Tuning an antibody Fv against a Lactococcus methyltransferase

The starting design was an antibody Fv that sat across several strands and neighbouring loops of a Lactococcus 3-demethylubiquinone-9 3-methyltransferase, possibly a single domain of the protein.

Target: MSILLDLNSEDKEAMAEAQEFWNHLSDSGKVTINMPFEEQFWGGAMGDFTDKYGVRWMLHAQPYSKLGEM

Starting design: VH: EVQLVQSGAEVKKPGSSVKVSCKASGYTFTKSAIHWVRQAPGQGLEWIGYIDAFKGSTKYAQKFQGRVTLTSDKSTSTAYMELSSLRSEDTAVYYCARGLGFPGGLDVWGQGTTVTVSS VL: DIQMTQSPSSLSASVGDRVTITCRASEHIFNFLSWYQQKPGKVPKLLIYNAKNLHEGVPSRFSGSGSGTDFTLTISSLQPEDVATYYCQHSLFFTLTFGQGTRLEIK

Modelled complex:
Amino acid sequence: MSILLDLNSEDKEAMAEAQEFWNHLSDSGKVTINMPFEEQFWGGAMGDFTDKYGVRWMLHAQPYSKLGEM
Amino acid sequence: EVQLVQSGAEVKKPGSSVKVSCKASGYTFTKSAIHWVRQAPGQGLEWIGYIDAFKGSTKYAQKFQGRVTLTSDKSTSTAYMELSSLRSEDTAVYYCARGLGFPGGLDVWGQGTTVTVSS
Amino acid sequence: DIQMTQSPSSLSASVGDRVTITCRASEHIFNFLSWYQQKPGKVPKLLIYNAKNLHEGVPSRFSGSGSGTDFTLTISSLQPEDVATYYCQHSLFFTLTFGQGTRLEIK
């Protein structure tokens, strides 16, 4: 089972909140970090972790103004 | 024009290694990932792994973990795939392909490099 | 590991037919799904990304739909140049897996 938390990287307040949420999880030691939530080359960020129930979570950010530009 | 140009065909003996290059042009190399995909004769596409062209971080398909090394050189805009302990089932065309992340797809493909592993 | 299963493995259709190819993921992959076309002797070409977004330069007769585990590539009116093998591919968690391919021929 996987959970996606998707956000707009252009929303700087949402990004700051997401980073703080991530830092709290990482510091807690209560989840397994598979990939740290970091800036990516596409102008967003991504990280993933597994919780104590084995559920895998992806925190993903991308610039919403650029959706469909491929 | 965005292009990925790969090194030429290779013939290798079992147990050896091969290193394939993929030179990017026409875009900012460090704003992409380079993926490697192979296709054995008459077979489907098989993902090998990718390298983030800026950070140098990599991710490999489980099947290739321990046998593949992906590297890149920002100064020459070139990615490399090295596959070791070659065997006959590694005979395939090896492609590099550009990923621009999410909303991702592999939008530009190299011409392919044929690697033949035979005694 | 997320498995991608395509159906059918091969099909034959007439020019002008509506063609549907499906792709099923073994786990929920949201919309992290792309479709590729590979014509005989050619390199693969991106058709659809994010399940339904048409890549630039791809004819409008191609469309993608679905989310979660079940995805569909549709060719609204088959043309002779559409003879190819079609692949789906997931990219969830930056781990990629291709489906086994669907070979499309003109009868």

All structures and outcomes here were computed, and none was checked by experiment. Numbering runs sequentially along each chain. Antibody residues carry VH or VL, and residues without a prefix belong to the target.

VH A33 and VH F102 rested on the loop residues F41 and W42, while VH K55 formed a salt bridge with E38. VL F30, VL F32 and VL CDR-L3 covered the strands, including L4, M46 and M58. VL Y49, VL H55 and VH D107 surrounded the terminal M70. Each design was made from, and compared with, the best so far, called the template.

The first design combined VH G99Q/P103L with VL H55Y/F93W. The old VH residues grazed F41 and Q62 respectively, VL H55 touched M70, and VL F93 lay over S2, D48, R56 and M58. The set was predicted to be advantageous and became the template. VH Q99 now packed against F41, VL Y55 kept M70, and VL W93 also reached W57, while VH L103 made no lasting contact. Larger side chains probably covered more surface, though no single mutation could be credited.

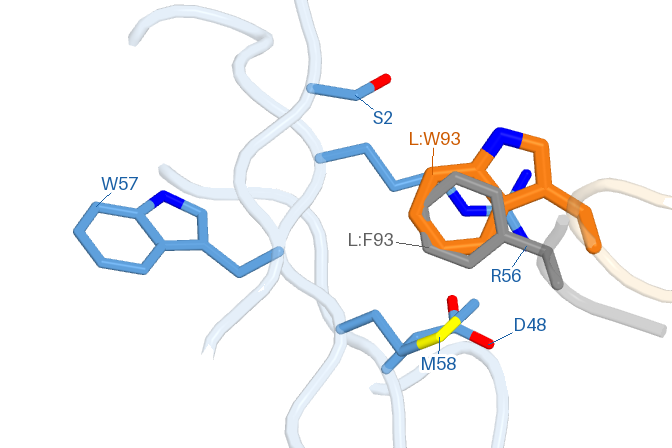
VL F93W beside S2, D48, R56, W57 and M58, with the old side chain gray, the new one orange and target residues blue. Each close-up shows one of several predicted models, with close polar atoms joined by dashes; the description keeps to bonds found in a majority of the models.

VH A33V/Q99L/L100P with VL Y55F altered two residues resting on F41, one skimming F41 and W42, and one against M70. The prediction was that this was damaging. VH P100 reached M70, but VH L99 largely left F41, and VH K55 lost its hydrogen bond to the E39 backbone. Proline may have reshaped CDR-H3.

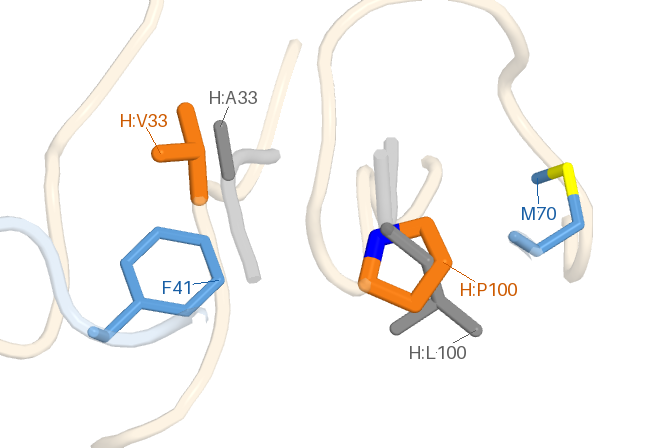
VH L100P and VH A33V with F41 and M70.

VL F30Y/W93F changed the ring on S2, I3 and L4 and the ring spanning S2, D48 and R56 to M58. The pair was predicted to be tolerated, with no gain, so the template stayed. VL Y30 added hydrogen bonds to the S2 and L4 backbone, and VL F93 kept the same partners. Both sites apparently accepted another aromatic.

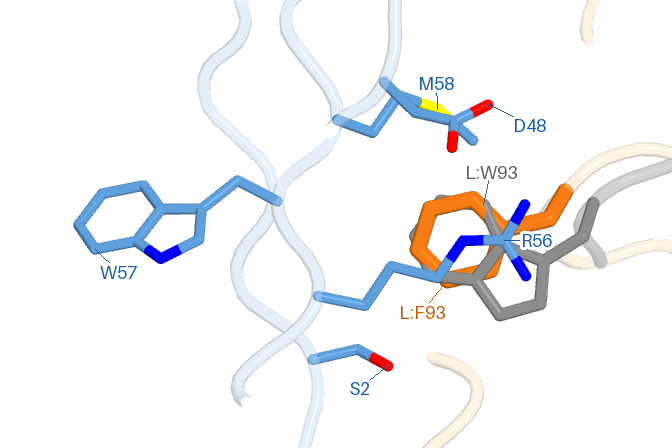
VL W93F with S2, D48, R56, W57 and M58.

In VH S32V/G105L with VL F30Y/Y49N, the old VH residues brushed F41 and M70, VL F30 covered S2 to L4, and the framework residue VL Y49 lay against M70. This was predicted to be severely damaging, and no reliable complex emerged. Since VL F30Y had been accepted before, suspicion fell on the lost VL Y49 ring or the bulkier VH residues.

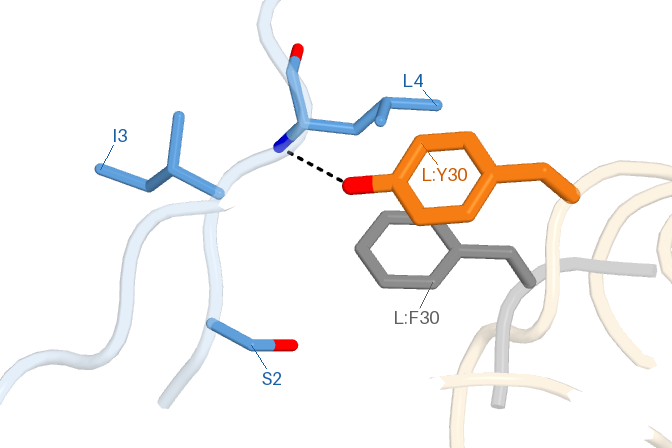
VL F30Y with S2, I3 and L4.

VH Q99D alone replaced the glutamine lying against F41. It was predicted to be damaging. Aspartate scarcely reached F41, and VH F102 lost M58, although CDR-L3 gained contacts. A short, charged side chain probably suited the aromatic neighbour less well.

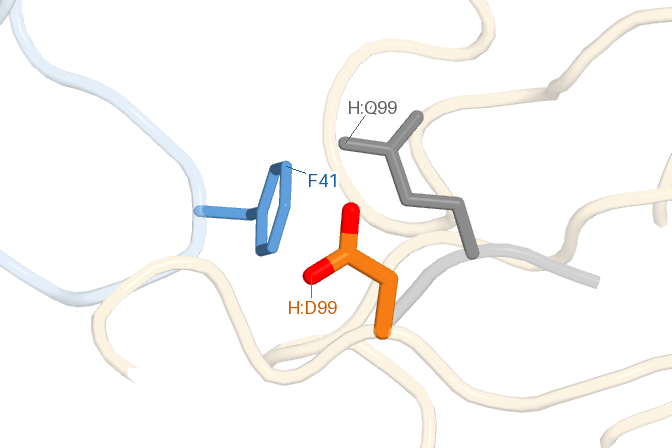
VH Q99D beside F41.

VH G101D/F102Y/L103P changed a glycine grazing F41 and W42, a phenylalanine on W42, M58 and H60, and a leucine without a steady partner. Predicted to be advantageous, it became the template. VH Y102 added M46 and a hydrogen bond from its backbone to H60, while its mutated neighbours stayed peripheral. VL Y49 also gained a bond to the M70 backbone. The mutations may together have seated the loop better.

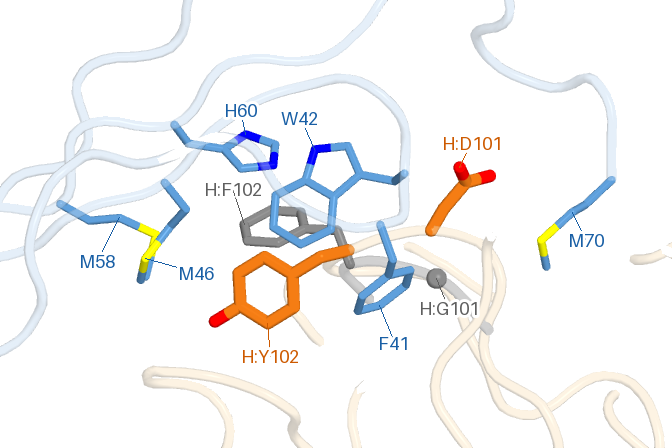
VH F102Y and VH G101D with F41, W42, M46, M58, H60 and M70.

Next came VL F32S/Y49F/L92V/F94Y. VL F32 touched L4 and M58, VL Y49 bonded to the G68 and M70 backbone, VL L92 skimmed M58, and VL F94 lay among M35, Q40, W42 and M46. The combination was predicted to be damaging. VL S32 lost contact, and VL F49 kept packing but lacked the hydroxyl for those bonds. VL Y94 bonded to D48 while leaving Q40, W42 and M46, which probably did not repay the losses.

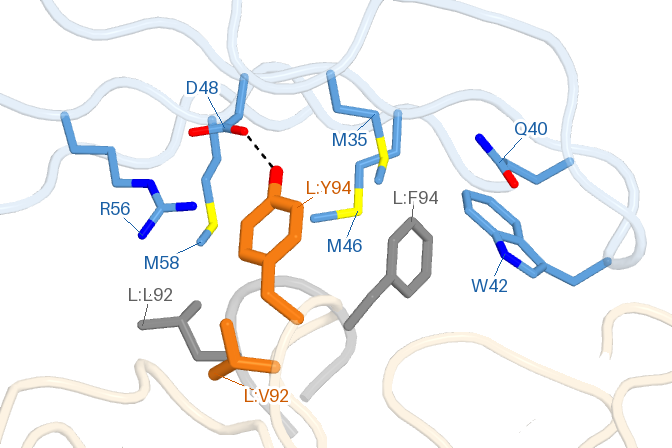
VL F94Y and VL L92V with M35, Q40, W42, M46, D48, R56 and M58.

VL N31D changed a residue with no stable target contact. It was predicted to be advantageous and was carried forward. The aspartate had no steady partner either, so the contacts did not explain the gain.

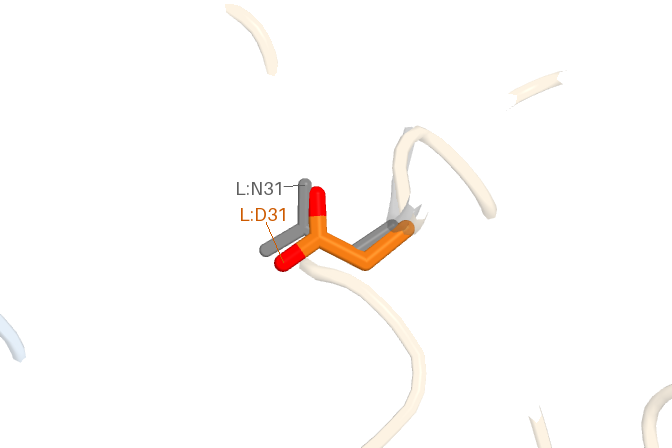
VL N31D, with no target residue near enough to draw.

VL F30V/Y49E replaced the rings on S2 to L4 and on M70. A strongly damaging effect was predicted. Neither new residue held the target, and VH D107 and VL Y55 also lost M70, despite a new salt bridge from VH D101 to K66. Valine was probably too short, and glutamate a poor partner for methionine.

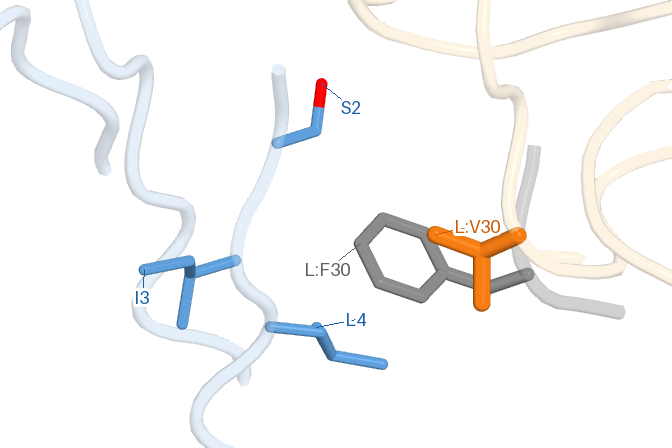
VL F30V with S2, I3 and L4.

VL W93F/T95L paired the tryptophan on S2, D48 and R56 to M58 with a threonine lacking a steady contact. These mutations were predicted to be tolerated but brought no advantage, and were not kept. VL F93 missed W57, VL L95 found no partner, and VL F94 traded M35 and M46 for F41. The smaller ring again seemed sufficient.

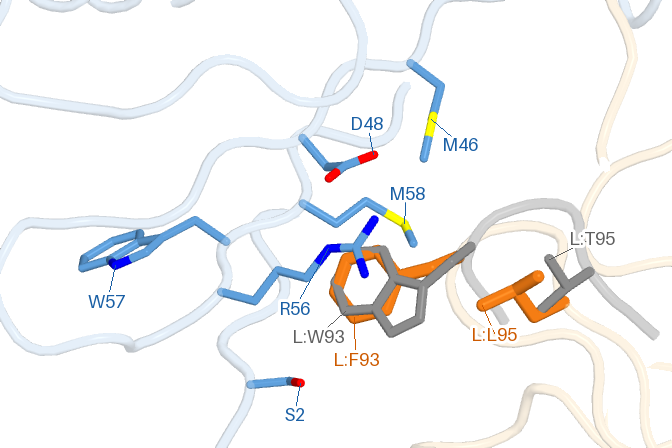
VL W93F and VL T95L with S2, M46, D48, R56, W57 and M58.

VH Y102W enlarged the ring touching W42, M58 and H60. It too was predicted to be tolerated, leaving the template unchanged. Tryptophan packed against F41, W42 and M46 and preserved the backbone bond to H60, suggesting an even exchange of surfaces.

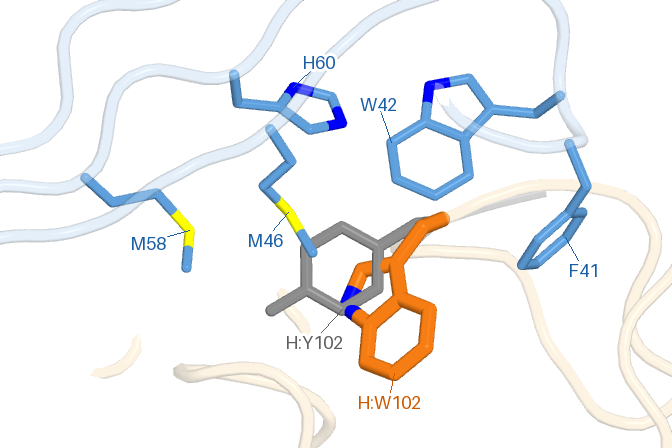
VH Y102W with F41, W42, M46, M58 and H60.

VL F30S/L54A shortened the residue covering S2 to L4 and one that only brushed M70. This was predicted to be highly damaging. Serine merely grazed L4, while VL A54 still brushed M70, making the missing ring the likelier cause.

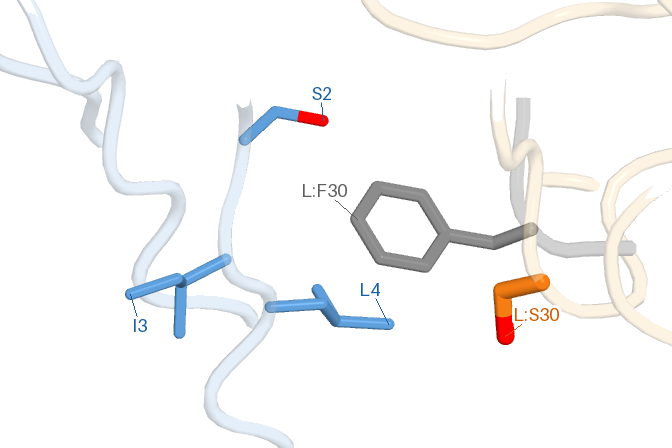
VL F30S with S2, I3 and L4.

VH K31L/D52L with VL Y49H/F94S changed two residues at the fringe of F41, the tyrosine bonded to G68 and M70, and the phenylalanine on M35, W42 and M46. The predicted effect was severely damaging, with no dependable pose. Disturbing two aromatic anchors together was a plausible cause, though the VH mutations could have contributed.

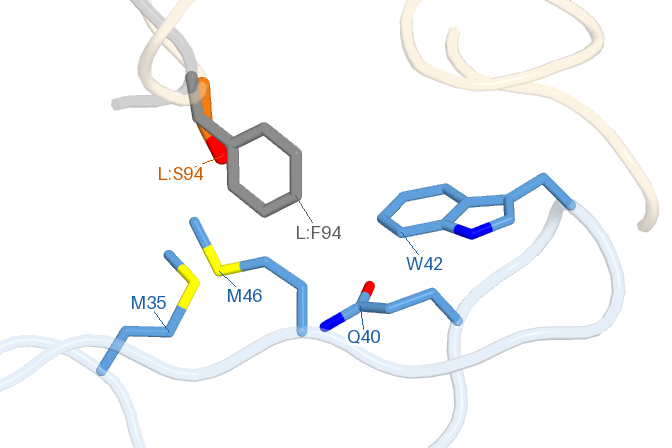
VL F94S, laid onto the template's pose, with M35, Q40, W42 and M46.

For VH D52N/Y102T/D107E with VL Y49D, the old residues respectively skimmed Q40 and F41, covered W42, M58 and H60, touched M70, and bonded to G68 and M70. The design was predicted to be very damaging. VH N52 gained a hydrogen bond to Q40, but VH T102 only grazed W42 and Q62, VH E107 left M70, and VL D49 kept packing without the bonds. Losing both tyrosines probably outweighed the gain.

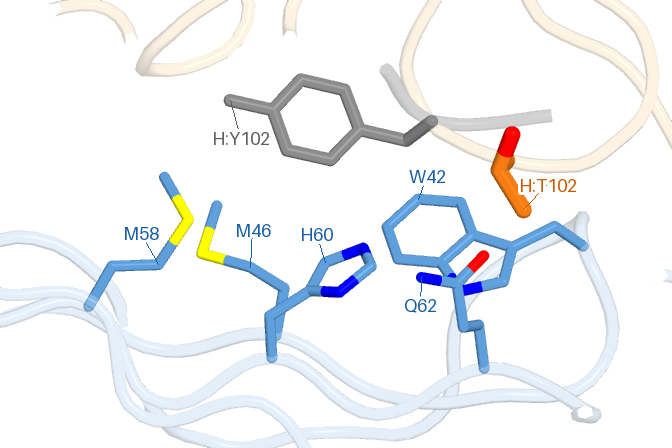
VH Y102T with W42, M46, M58, H60 and Q62.

VH D52S/G105Y with VL E56F changed peripheral residues, the first near Q40 and F41 and the others near M70. It was predicted to be damaging. Neither new ring packed against the target. VH F54 gained contacts, but VH Y102 lost its H60 bond and VH D107 lost M70, perhaps because bulk at VH 105 displaced the loop.

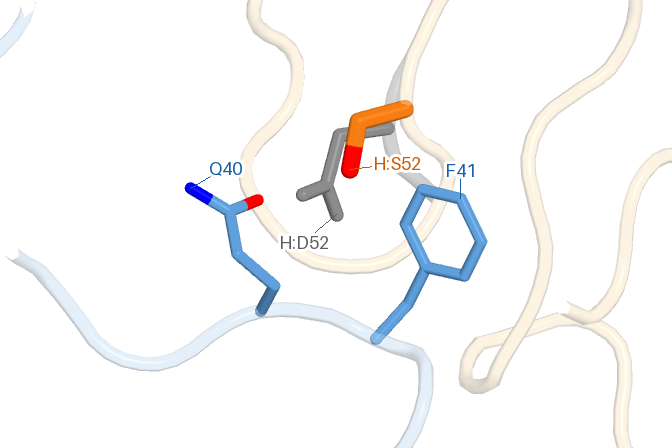
VH D52S with Q40 and F41.

VL E56W/L92M replaced residues that lightly touched M70 and M58 respectively. The pair was predicted to be advantageous and became the template. VL W56 stayed peripheral, while VL M92 packed against M58 and VH D52 against F41. Flexible methionine may have fitted the nonpolar surface better, although its effect was not isolated.

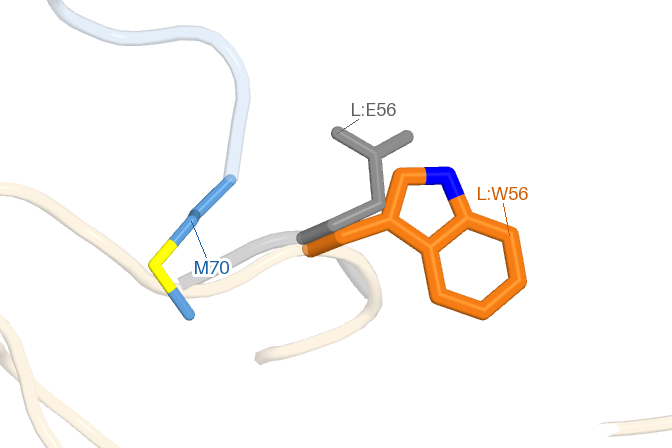
VL E56W near M70.

VH Y102F with VL F30Y/W93F/F94G altered the rings on W42 and H60, on S2 to L4, on R56 to M58, and on M35, Q40, W42 and M46. This was predicted to be strongly damaging. VL Y30 bonded to the target backbone, but VH F102 lost M58 and the H60 bond, VL F93 lost S2 and W57, and VL G94 hardly made contact. As VL F30Y/W93F had been tolerated earlier, removal of the VL F94 ring was the main suspect, possibly with VH Y102F.

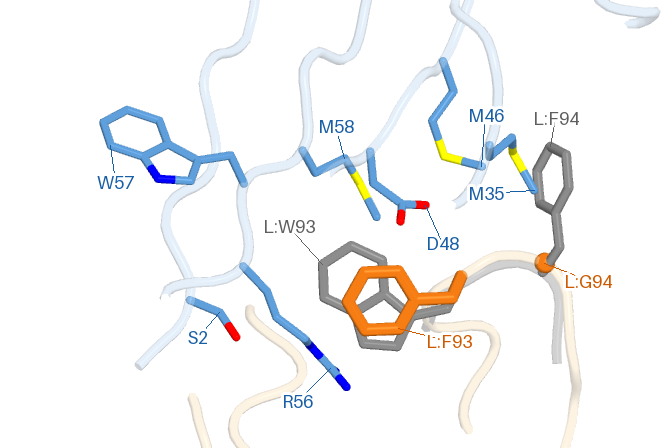
VL W93F and VL F94G with S2, M35, M46, D48, R56, W57 and M58.

The best design carried VH G99Q/G101D/F102Y and VL N31D/H55Y/E56W/L92M/F93W, with VH P103 restored. It was predicted to be far better than the start, with a confidently modelled interface.

Best design: VH: EVQLVQSGAEVKKPGSSVKVSCKASGYTFTKSAIHWVRQAPGQGLEWIGYIDAFKGSTKYAQKFQGRVTLTSDKSTSTAYMELSSLRSEDTAVYYCARQLDYPGGLDVWGQGTTVTVSS VL: DIQMTQSPSSLSASVGDRVTITCRASEHIFDFLSWYQQKPGKVPKLLIYNAKNLYWGVPSRFSGSGSGTDFTLTISSLQPEDVATYYCQHSMWFTLTFGQGTRLEIK

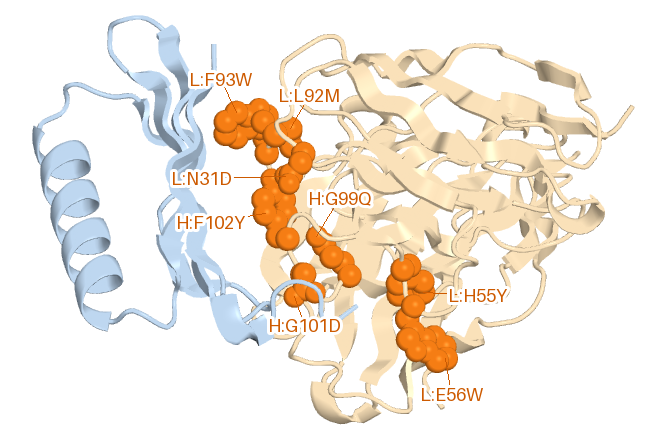
The final complex, target pale blue and antibody pale orange, with side chains that differ from the start as orange spheres.

The predictions favored aromatic cover across this target: phenylalanine or tyrosine at VL 30 over S2 to L4, tryptophan or phenylalanine at VL 93 over R56 and M58, phenylalanine at VL 94 by M35 and M46, and tyrosine or tryptophan at VH 102 by W42 and H60. At M70 they favored VL Y49, which offered both a ring and a hydroxyl. Every design replacing it fared worse, though always alongside other mutations.

Around these anchors, the predictions favored VH Q99 against F41 and, for reasons unexplained, VL D31. The best design also had VL F32 and VL M92 on M58, VL Y55 on M70, and the VH K55 salt bridge to E38. The changes to avoid were small or charged replacements for the anchor rings, aspartate at VH 99 and possibly bulk at VH 105. New hydrogen bonds did not make up for lost packing in these models.